Designing an antibody Fv against a bacterial winged helix-turn-helix domain-containing protein

Target sequence: MQERIGYTAGNIWDYLSQNGEATSNRLKTALKENDKAISLALGWLARENKIEFVKEGRSQLIRLKT

Starting Fv, each chain numbered sequentially (H: marks heavy-chain residues and L: light-chain residues, while target residues have no prefix): VH: EVQLVESGGGLVQPKGSLKLSCATSGFTFSDYIMHWVRQAPGKDLEWVARIFKKSVNYATYYAASVKDRITISRDDSQSMLYLEMNSLRSEDTAMYYCVRNSAKGQGMALEFWGQGTTLTVSS VL: EIQMTQTTSSLSASLGDRVTISCRASQDIGYNVNWYQQQPDGAVKLLIYYADDLHSGVPSRFSGSGSGTDYSLTITNLEQEDIATYFCQQKGGYTYTFGGGTKLEIK

Backbone model:
Amino acid sequence: MQERIGYTAGNIWDYLSQNGEATSNRLKTALKENDKAISLALGWLARENKIEFVKEGRSQLIRLKT
Amino acid sequence: EVQLVESGGGLVQPKGSLKLSCATSGFTFSDYIMHWVRQAPGKDLEWVARIFKKSVNYATYYAASVKDRITISRDDSQSMLYLEMNSLRSEDTAMYYCVRNSAKGQGMALEFWGQGTTLTVSS
Amino acid sequence: EIQMTQTTSSLSASLGDRVTISCRASQDIGYNVNWYQQQPDGAVKLLIYYADDLHSGVPSRFSGSGSGTDYSLTITNLEQEDIATYFCQQKGGYTYTFGGGTKLEIK
Repeated sequence: MQERIGYTAGNIWDYLSQNGEATSNRLKTALKENDKAISLALGWLARENKIEFVKEGRSQLIRLKT
Repeated sequence: EVQLVESGGGLVQPKGSLKLSCATSGFTFSDYIMHWVRQAPGKDLEWVARIFKKSVNYATYYAASVKDRITISRDDSQSMLYLEMNSLRSEDTAMYYCVRNSAKGQGMALEFWGQGTTLTVSS
Repeated sequence: EIQMTQTTSSLSASLGDRVTISCRASQDIGYNVNWYQQQPDGAVKLLIYYADDLHSGVPSRFSGSGSGTDYSLTITNLEQEDIATYFCQQKGGYTYTFGGGTKLEIK
């Protein structure tokens, strides 16, 4: 379980580094992951201080803190 | 046409050092994540390292087998990819391929491969 | 590090056949599997990404599938040009690993 969360977190990091910021739904679709997997991995990345959540109008975007 | 041309391979003694180069053309080099992959004679393909774009400060990742002995780097102004290897061992003997990652949106896929350059570590 | 196992190291089939090449991951990796074809001369091509997405320019007789830890590459209507070694590869967790390859021969 924890290995799987770290695996998905790495894939989210890779995606954001290639594509810039994204919504949670975009990450789910692009990475072929379910909502739970994405949410757990986002928590992992946030815990590591690698991402931030940014409000743009009505949307919440995820982006790298680099 | 996309071209990836590796060079700098050769015969090296154990514990020696070598720097491989990959000259690229036919695409905007700075837009792509780049990789090195190797294959020992008669063996499996082995991913070695990758280097990201300027937007993430050229972040790098390495296979555990080569960690601390190699450095991947790039020069976007010259469209060049590099692999510097130190403390060479017999198990580093392989064909080394320069590889371009797929376009964004397709994730991490080893899309375009060069012809390779051979590194041989003698006794 | 995630291990990718291709138990079958070589496979013989006839022209026009359907073959399936298997790959097993040491843990659940979702859809994070790519498939590659290595020609006898060493040239490598990407066939499948994200377990079942066909790469541009690859014939539709190639397809990928997978569930849990088990993944497959299927080739239908085998042609002479399909003589090659096929590798699966996991792509995540900041590192990547390849399977041992399956050499396909046409008899």

All structures and outcomes here were computed, and none was measured.

Design 1. Variant H:M108K/L:Q27N was predicted to be a poorer binder than the starting Fv. H:M108 in CDR-H3 had packed against D14, while L:Q27 in CDR-L1 only grazed E3 and R4. A lysine near an aspartate might seem attractive, but burying a charge is costly unless it pairs well. The variant could not be placed reliably on the target, so neither substitution could be singled out.

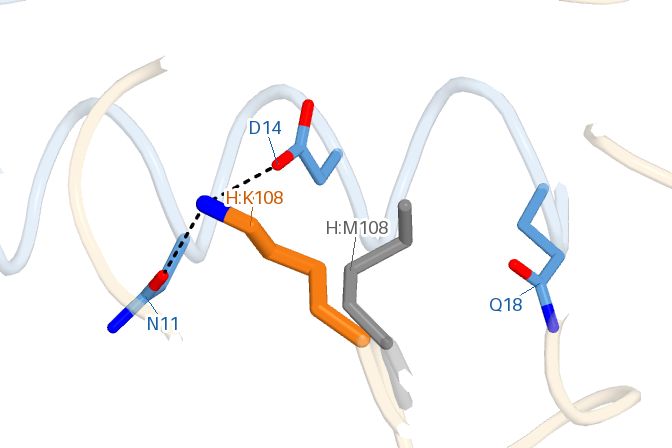
H:M108K near target N11, D14 and Q18, with the old side chain in gray, the new one in orange and target residues in blue. Only one of the repeated predictions is pictured each time, with dashes for its possible hydrogen bonds; some don't hold up in repeat predictions, and the text doesn't count them.

Design 2. The predicted effect of L:D53E on binding was neutral. This CDR-L2 aspartate formed a salt bridge with K32, in a target loop, and the longer glutamate preserved it. Elsewhere, L:D28 stopped packing against R4. Either acid could evidently reach the flexible lysine, and the starting Fv remained the running best.

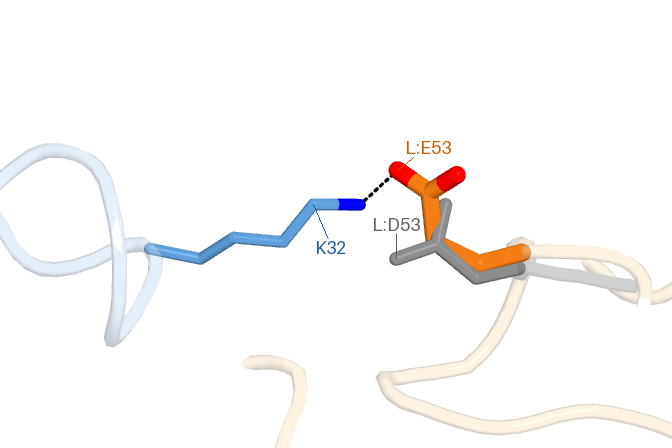
L:D53E beside target K32.

Design 3. Modelled engagement of the target by the L:N32S/L:D53N variant persisted essentially unchanged. In CDR-L1, serine kept the asparagine's packing against Y7 and added a hydrogen bond to N11. The uncharged L:N53 gave up the salt bridge and hardly reached K32. The gain and loss may have cancelled, or both may have mattered little. Neither substitution was retained.

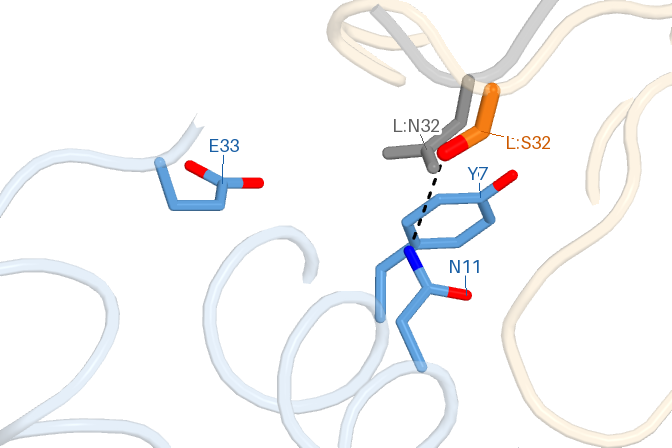
L:N32S with target Y7, N11 and E33.

Design 4. The H:V56D variant was expected to bind less tightly than the running best. This CDR-H2 valine had rested against W13 and S17 on a target helix. No dependable structure of the new complex emerged, but a short, charged side chain was plausibly a poor replacement for a hydrophobic one beside tryptophan.

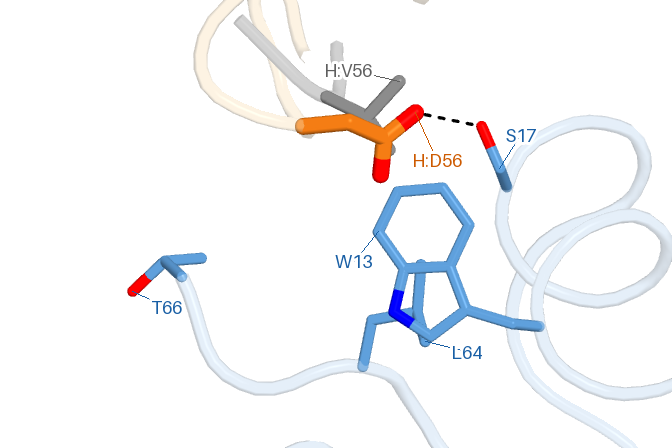
H:V56D with target W13, S17, L64 and T66.

Design 5. Variant L:N32P behaved as a compromised binder in the prediction. The asparagine had packed against Y7, whereas proline held no consistent contact. L:Y31 shifted its packing from K32 to N11, and packing was also lost between L:D28 and R4 and between L:Y50 and L31. Proline restricts the backbone and lacks an amide hydrogen, so it may have disturbed CDR-L1 and its neighbors.

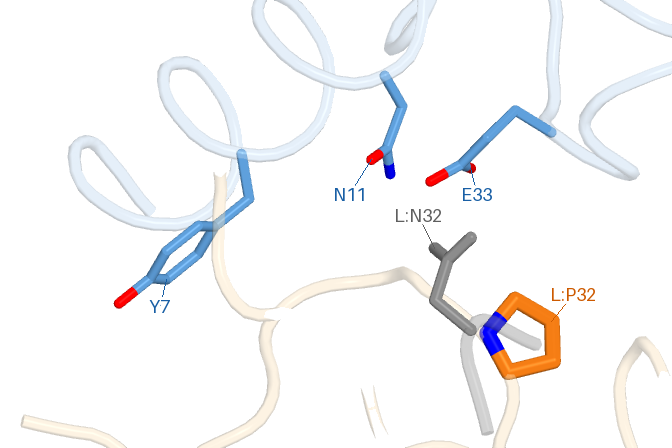
L:N32P with target Y7, N11 and E33.

Design 6. The computed effect of L:Y50F/L:D53N on binding was positive, and this design became the running best. In CDR-L2, phenylalanine kept the tyrosine's packing against L31 and K32, though the backbone hydrogen bond to K32 disappeared. L:N53 lost the salt bridge and made no lasting contact. The H:G107 backbone gained a hydrogen bond to Q18, while L:D28 stopped packing against R4. A ring without a hydroxyl may better suit leucine and the hydrocarbon stem of lysine. L:D53N had brought no net gain in design 3, which hinted at L:Y50F as the cause, but neither was tested alone.

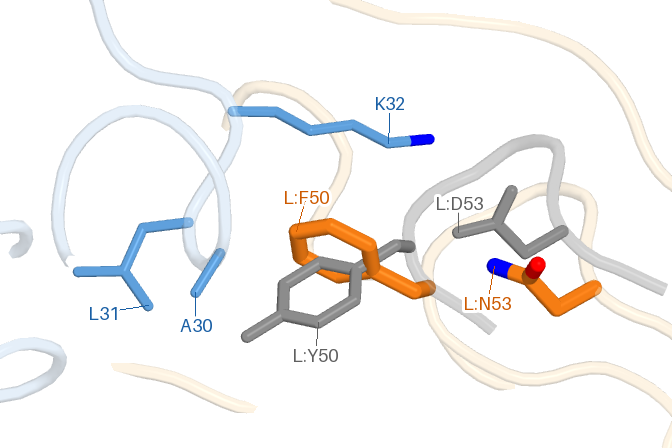
L:Y50F/L:D53N with target A30, L31 and K32.

Design 7. Predicted engagement of the target by the L:Y94R variant intensified, and the substitution was carried forward. The CDR-L3 tyrosine had simply packed against G10. Arginine kept that packing, hydrogen-bonded to the G10 backbone and formed a salt bridge with D14. Glycine leaves a helix backbone exposed, and a long, positive side chain could probably exploit both that opening and the acid one turn away. The L:F50 backbone regained its hydrogen bond to K32. The gain came despite the loss of H:R50's own salt bridge with D14, H:K53's hydrogen bond to the Q18 backbone and H:Y61's packing against W13.

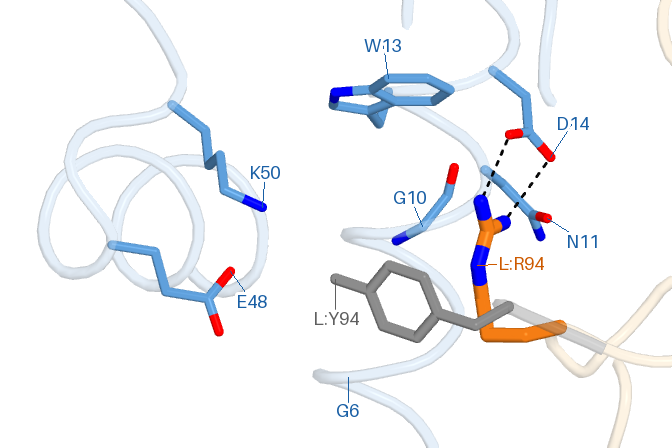
L:Y94R with target G6, G10, N11, W13, D14, E48 and K50.

Design 8. The modelled complex between the target and the L:G92Y variant bound more tightly than the running best, which it replaced. This CDR-L3 glycine had only brushed Y7 and N11. Tyrosine packed against Y7 and made a backbone hydrogen bond to N11. The ring likely filled unused space beside the target's own aromatic side chain.

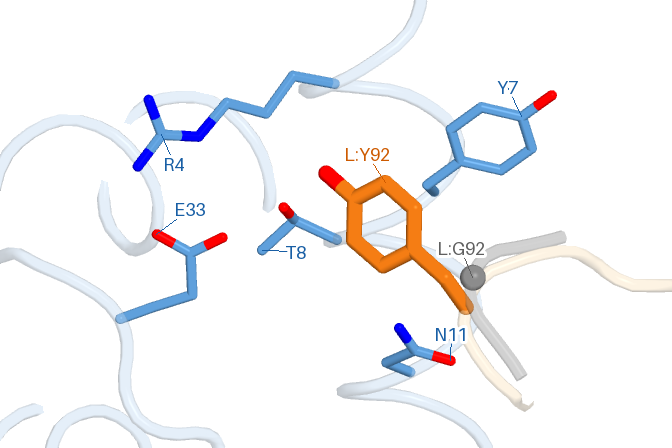
L:G92Y with target R4, Y7, T8, N11 and E33.

Design 9. Variant H:F52N/L:R94M was predicted to be a weaker binder. H:F52 in CDR-H2 had covered W13, D14 and S17, whereas asparagine offered just a hydrogen bond to the S17 backbone. L:M94 lost the arginine's contacts with G10 and D14 and packed against W13 and L64, with the Fv now sitting differently on the target. Both the missing ring and the missing charge could have contributed.

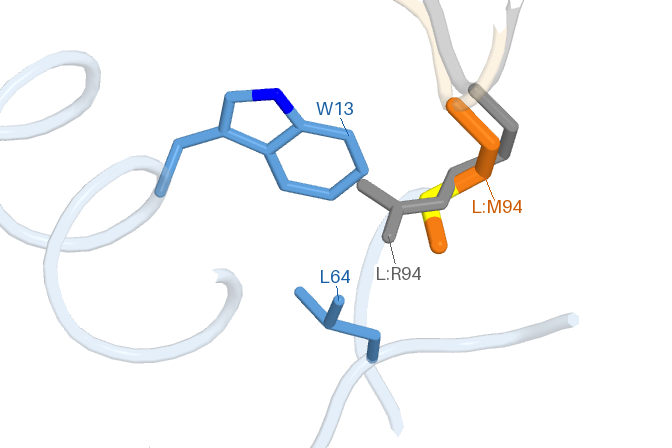
L:R94M with target W13 and L64, the earlier binder superimposed on the new pose.

Design 10. The expected effect of L:N32H/L:G93S on binding was neutral. L:N32 by now scarcely reached N11, whereas histidine packed against it and hydrogen-bonded to the L31 backbone. In CDR-L3, serine turned the glycine's glancing contact with Y7 into packing. The added contacts did not explain the lack of gain, and design 8 remained the running best.

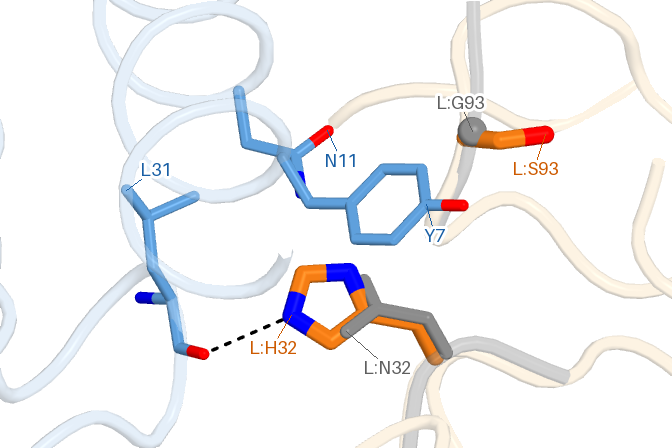
L:N32H/L:G93S with target Y7, N11 and L31.

Design 11. Computed engagement of the target by the H:V56E variant waned. Glutamate still packed against W13 and S17, as valine had, and H:K53 gained a hydrogen bond to the S17 backbone, but H:A59 lost its packing against W13. Together with design 4, this suggested that an acid was unwelcome beside the tryptophan, whatever its length.

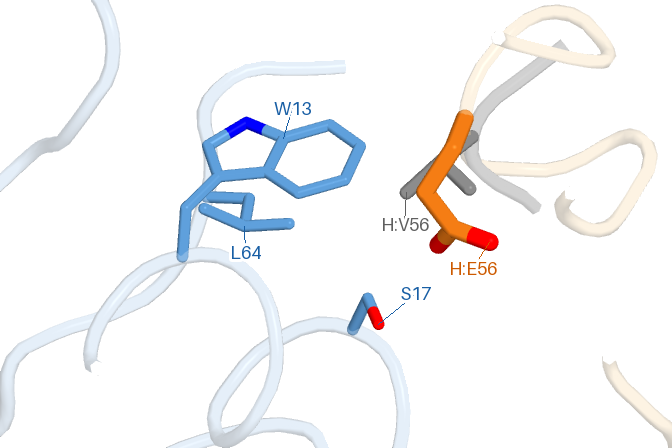
H:V56E with target W13, S17 and L64.

Design 12. The H:V56F/L:N32Q variant was predicted to bind far less tightly than the running best. It replaced the valine on W13 and S17 and an asparagine that only skimmed N11, and its position on the target was too uncertain to assign new contacts. Phenylalanine may have been too bulky for the valine's space, although the glutamine could also have been responsible.

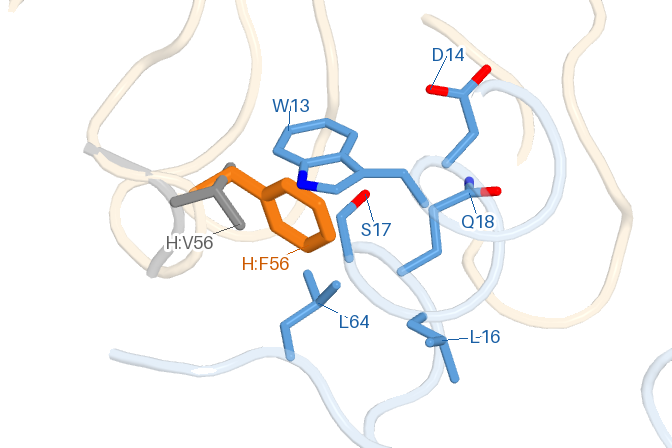
H:V56F with target W13, D14, L16, S17, Q18 and L64, the variant superimposed on the earlier design's pose.

Design 13. Variant H:S55N was modelled as a binder roughly equivalent to the running best. The CDR-H2 serine had made only marginal contact with S17, and the longer asparagine hydrogen-bonded to its backbone. Such a bond may do little more than replace one to water. The substitution was not kept at this stage.

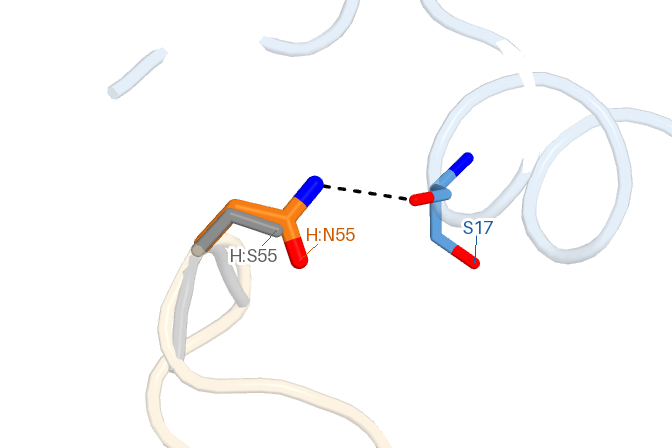
H:S55N beside target S17.

Design 14. The predicted effect of H:S102A/L:R94M on binding was strongly negative. In CDR-H3, alanine grazed Q18 much as serine had. L:M94 packed against Y7, abandoning the arginine's hold on G10 and D14. H:V56 also lost its packing against S17, while H:K53 gained a hydrogen bond to that residue's backbone. The contacts pointed mainly to the missing arginine, though the alanine could not be excluded.

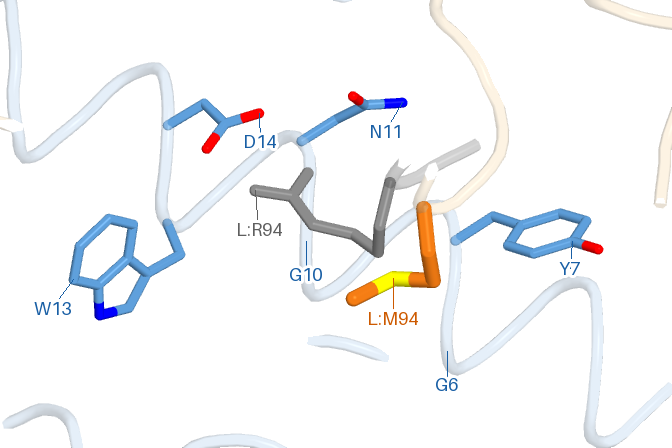
L:R94M with target G6, Y7, G10, N11, W13 and D14.

Design 15. Modelled engagement of the target by the L:F50Y/L:R94M variant waned sharply. The restored tyrosine kept the backbone hydrogen bond to K32 but lost the packing against L31 and K32. Methionine again forfeited the contacts with G10 and D14, and barely reached Y7. H:K104 no longer packed against Q18, and L:Y92 lost its bond to N11. The return of H:R50's salt bridge with D14, along with hydrogen bonds from H:K53 to the Q18 backbone and from L:K91 to N11, did not compensate. Every design containing L:R94M had fared worse, consistent with design 7, though each carried a second substitution.

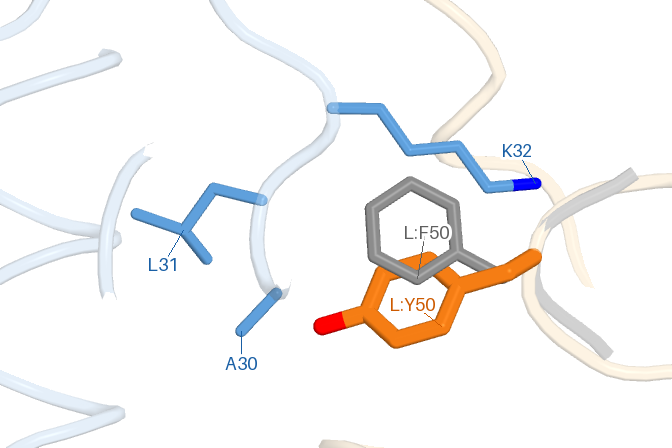
L:F50Y with target A30, L31 and K32.

Design 16. The H:K53M/H:S55N variant was expected to bind more tightly than the running best, and both substitutions were kept. In CDR-H2, the lysine had only brushed S17 and Q18, whereas methionine packed against Q18. H:N55 again hydrogen-bonded to the S17 backbone. Since H:S55N alone had been neutral, the gain pointed to H:K53M, by itself or in cooperation with the asparagine. Methionine probably offered packing without the cost of an unpaired charge.

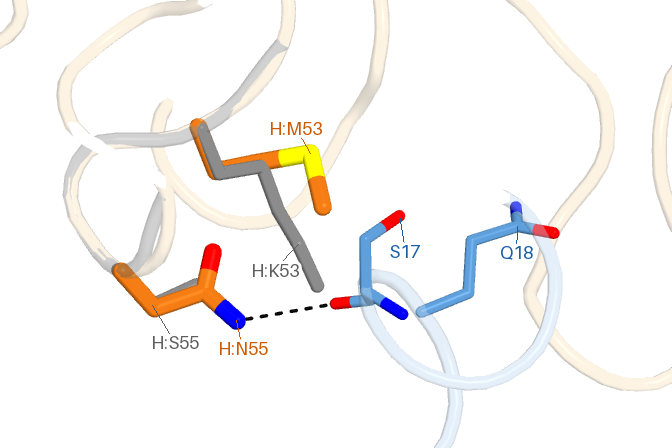
H:K53M/H:S55N with target S17 and Q18.

Design 16 was the best overall, carrying H:K53M/H:S55N/L:Y50F/L:D53N/L:G92Y/L:Y94R. Its interface was confidently modelled, and it was predicted to bind far better than the starting Fv.

Final sequence: VH: EVQLVESGGGLVQPKGSLKLSCATSGFTFSDYIMHWVRQAPGKDLEWVARIFMKNVNYATYYAASVKDRITISRDDSQSMLYLEMNSLRSEDTAMYYCVRNSAKGQGMALEFWGQGTTLTVSS VL: EIQMTQTTSSLSASLGDRVTISCRASQDIGYNVNWYQQQPDGAVKLLIYFADNLHSGVPSRFSGSGSGTDYSLTITNLEQEDIATYFCQQKYGRTYTFGGGTKLEIK

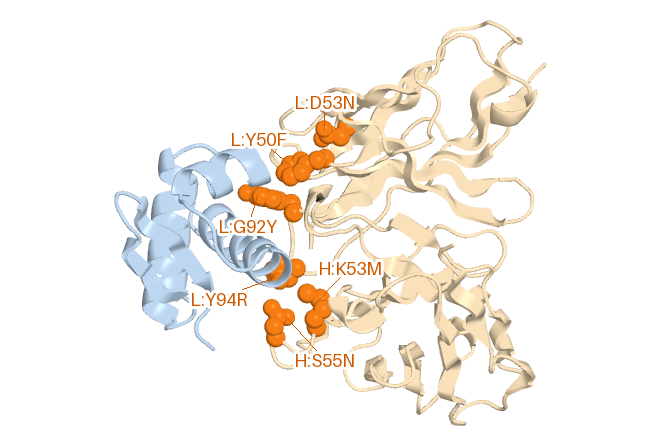
The whole final complex, with the target in pale blue, the binder in pale orange and side chains that differ from the start as orange spheres.

The predictions favored a binder that covered the target's helical face from Y7 to Q18 and also reached L31 and K32. The clearest preferences were for an aromatic ring at L:92 against Y7 and an arginine at L:94 bridging the G10 backbone and D14. Around W13, D14, S17 and Q18, the favored surface was largely hydrophobic: aromatic H:F52, compact H:V56, and methionines at H:53 and H:108. At L31 and K32, the better designs paired phenylalanine at L:50 with the salt bridge from L:D52, while the acid at L:53 was dispensable.

The predictions argued against acids at H:56 and proline at L:32. On evidence from paired substitutions, they also discouraged methionine at L:94, phenylalanine at H:56, asparagine at H:52 and lysine at H:108. Extra hydrogen bonds from L:32 or H:55 were tolerated but gave no clear predicted gain of their own.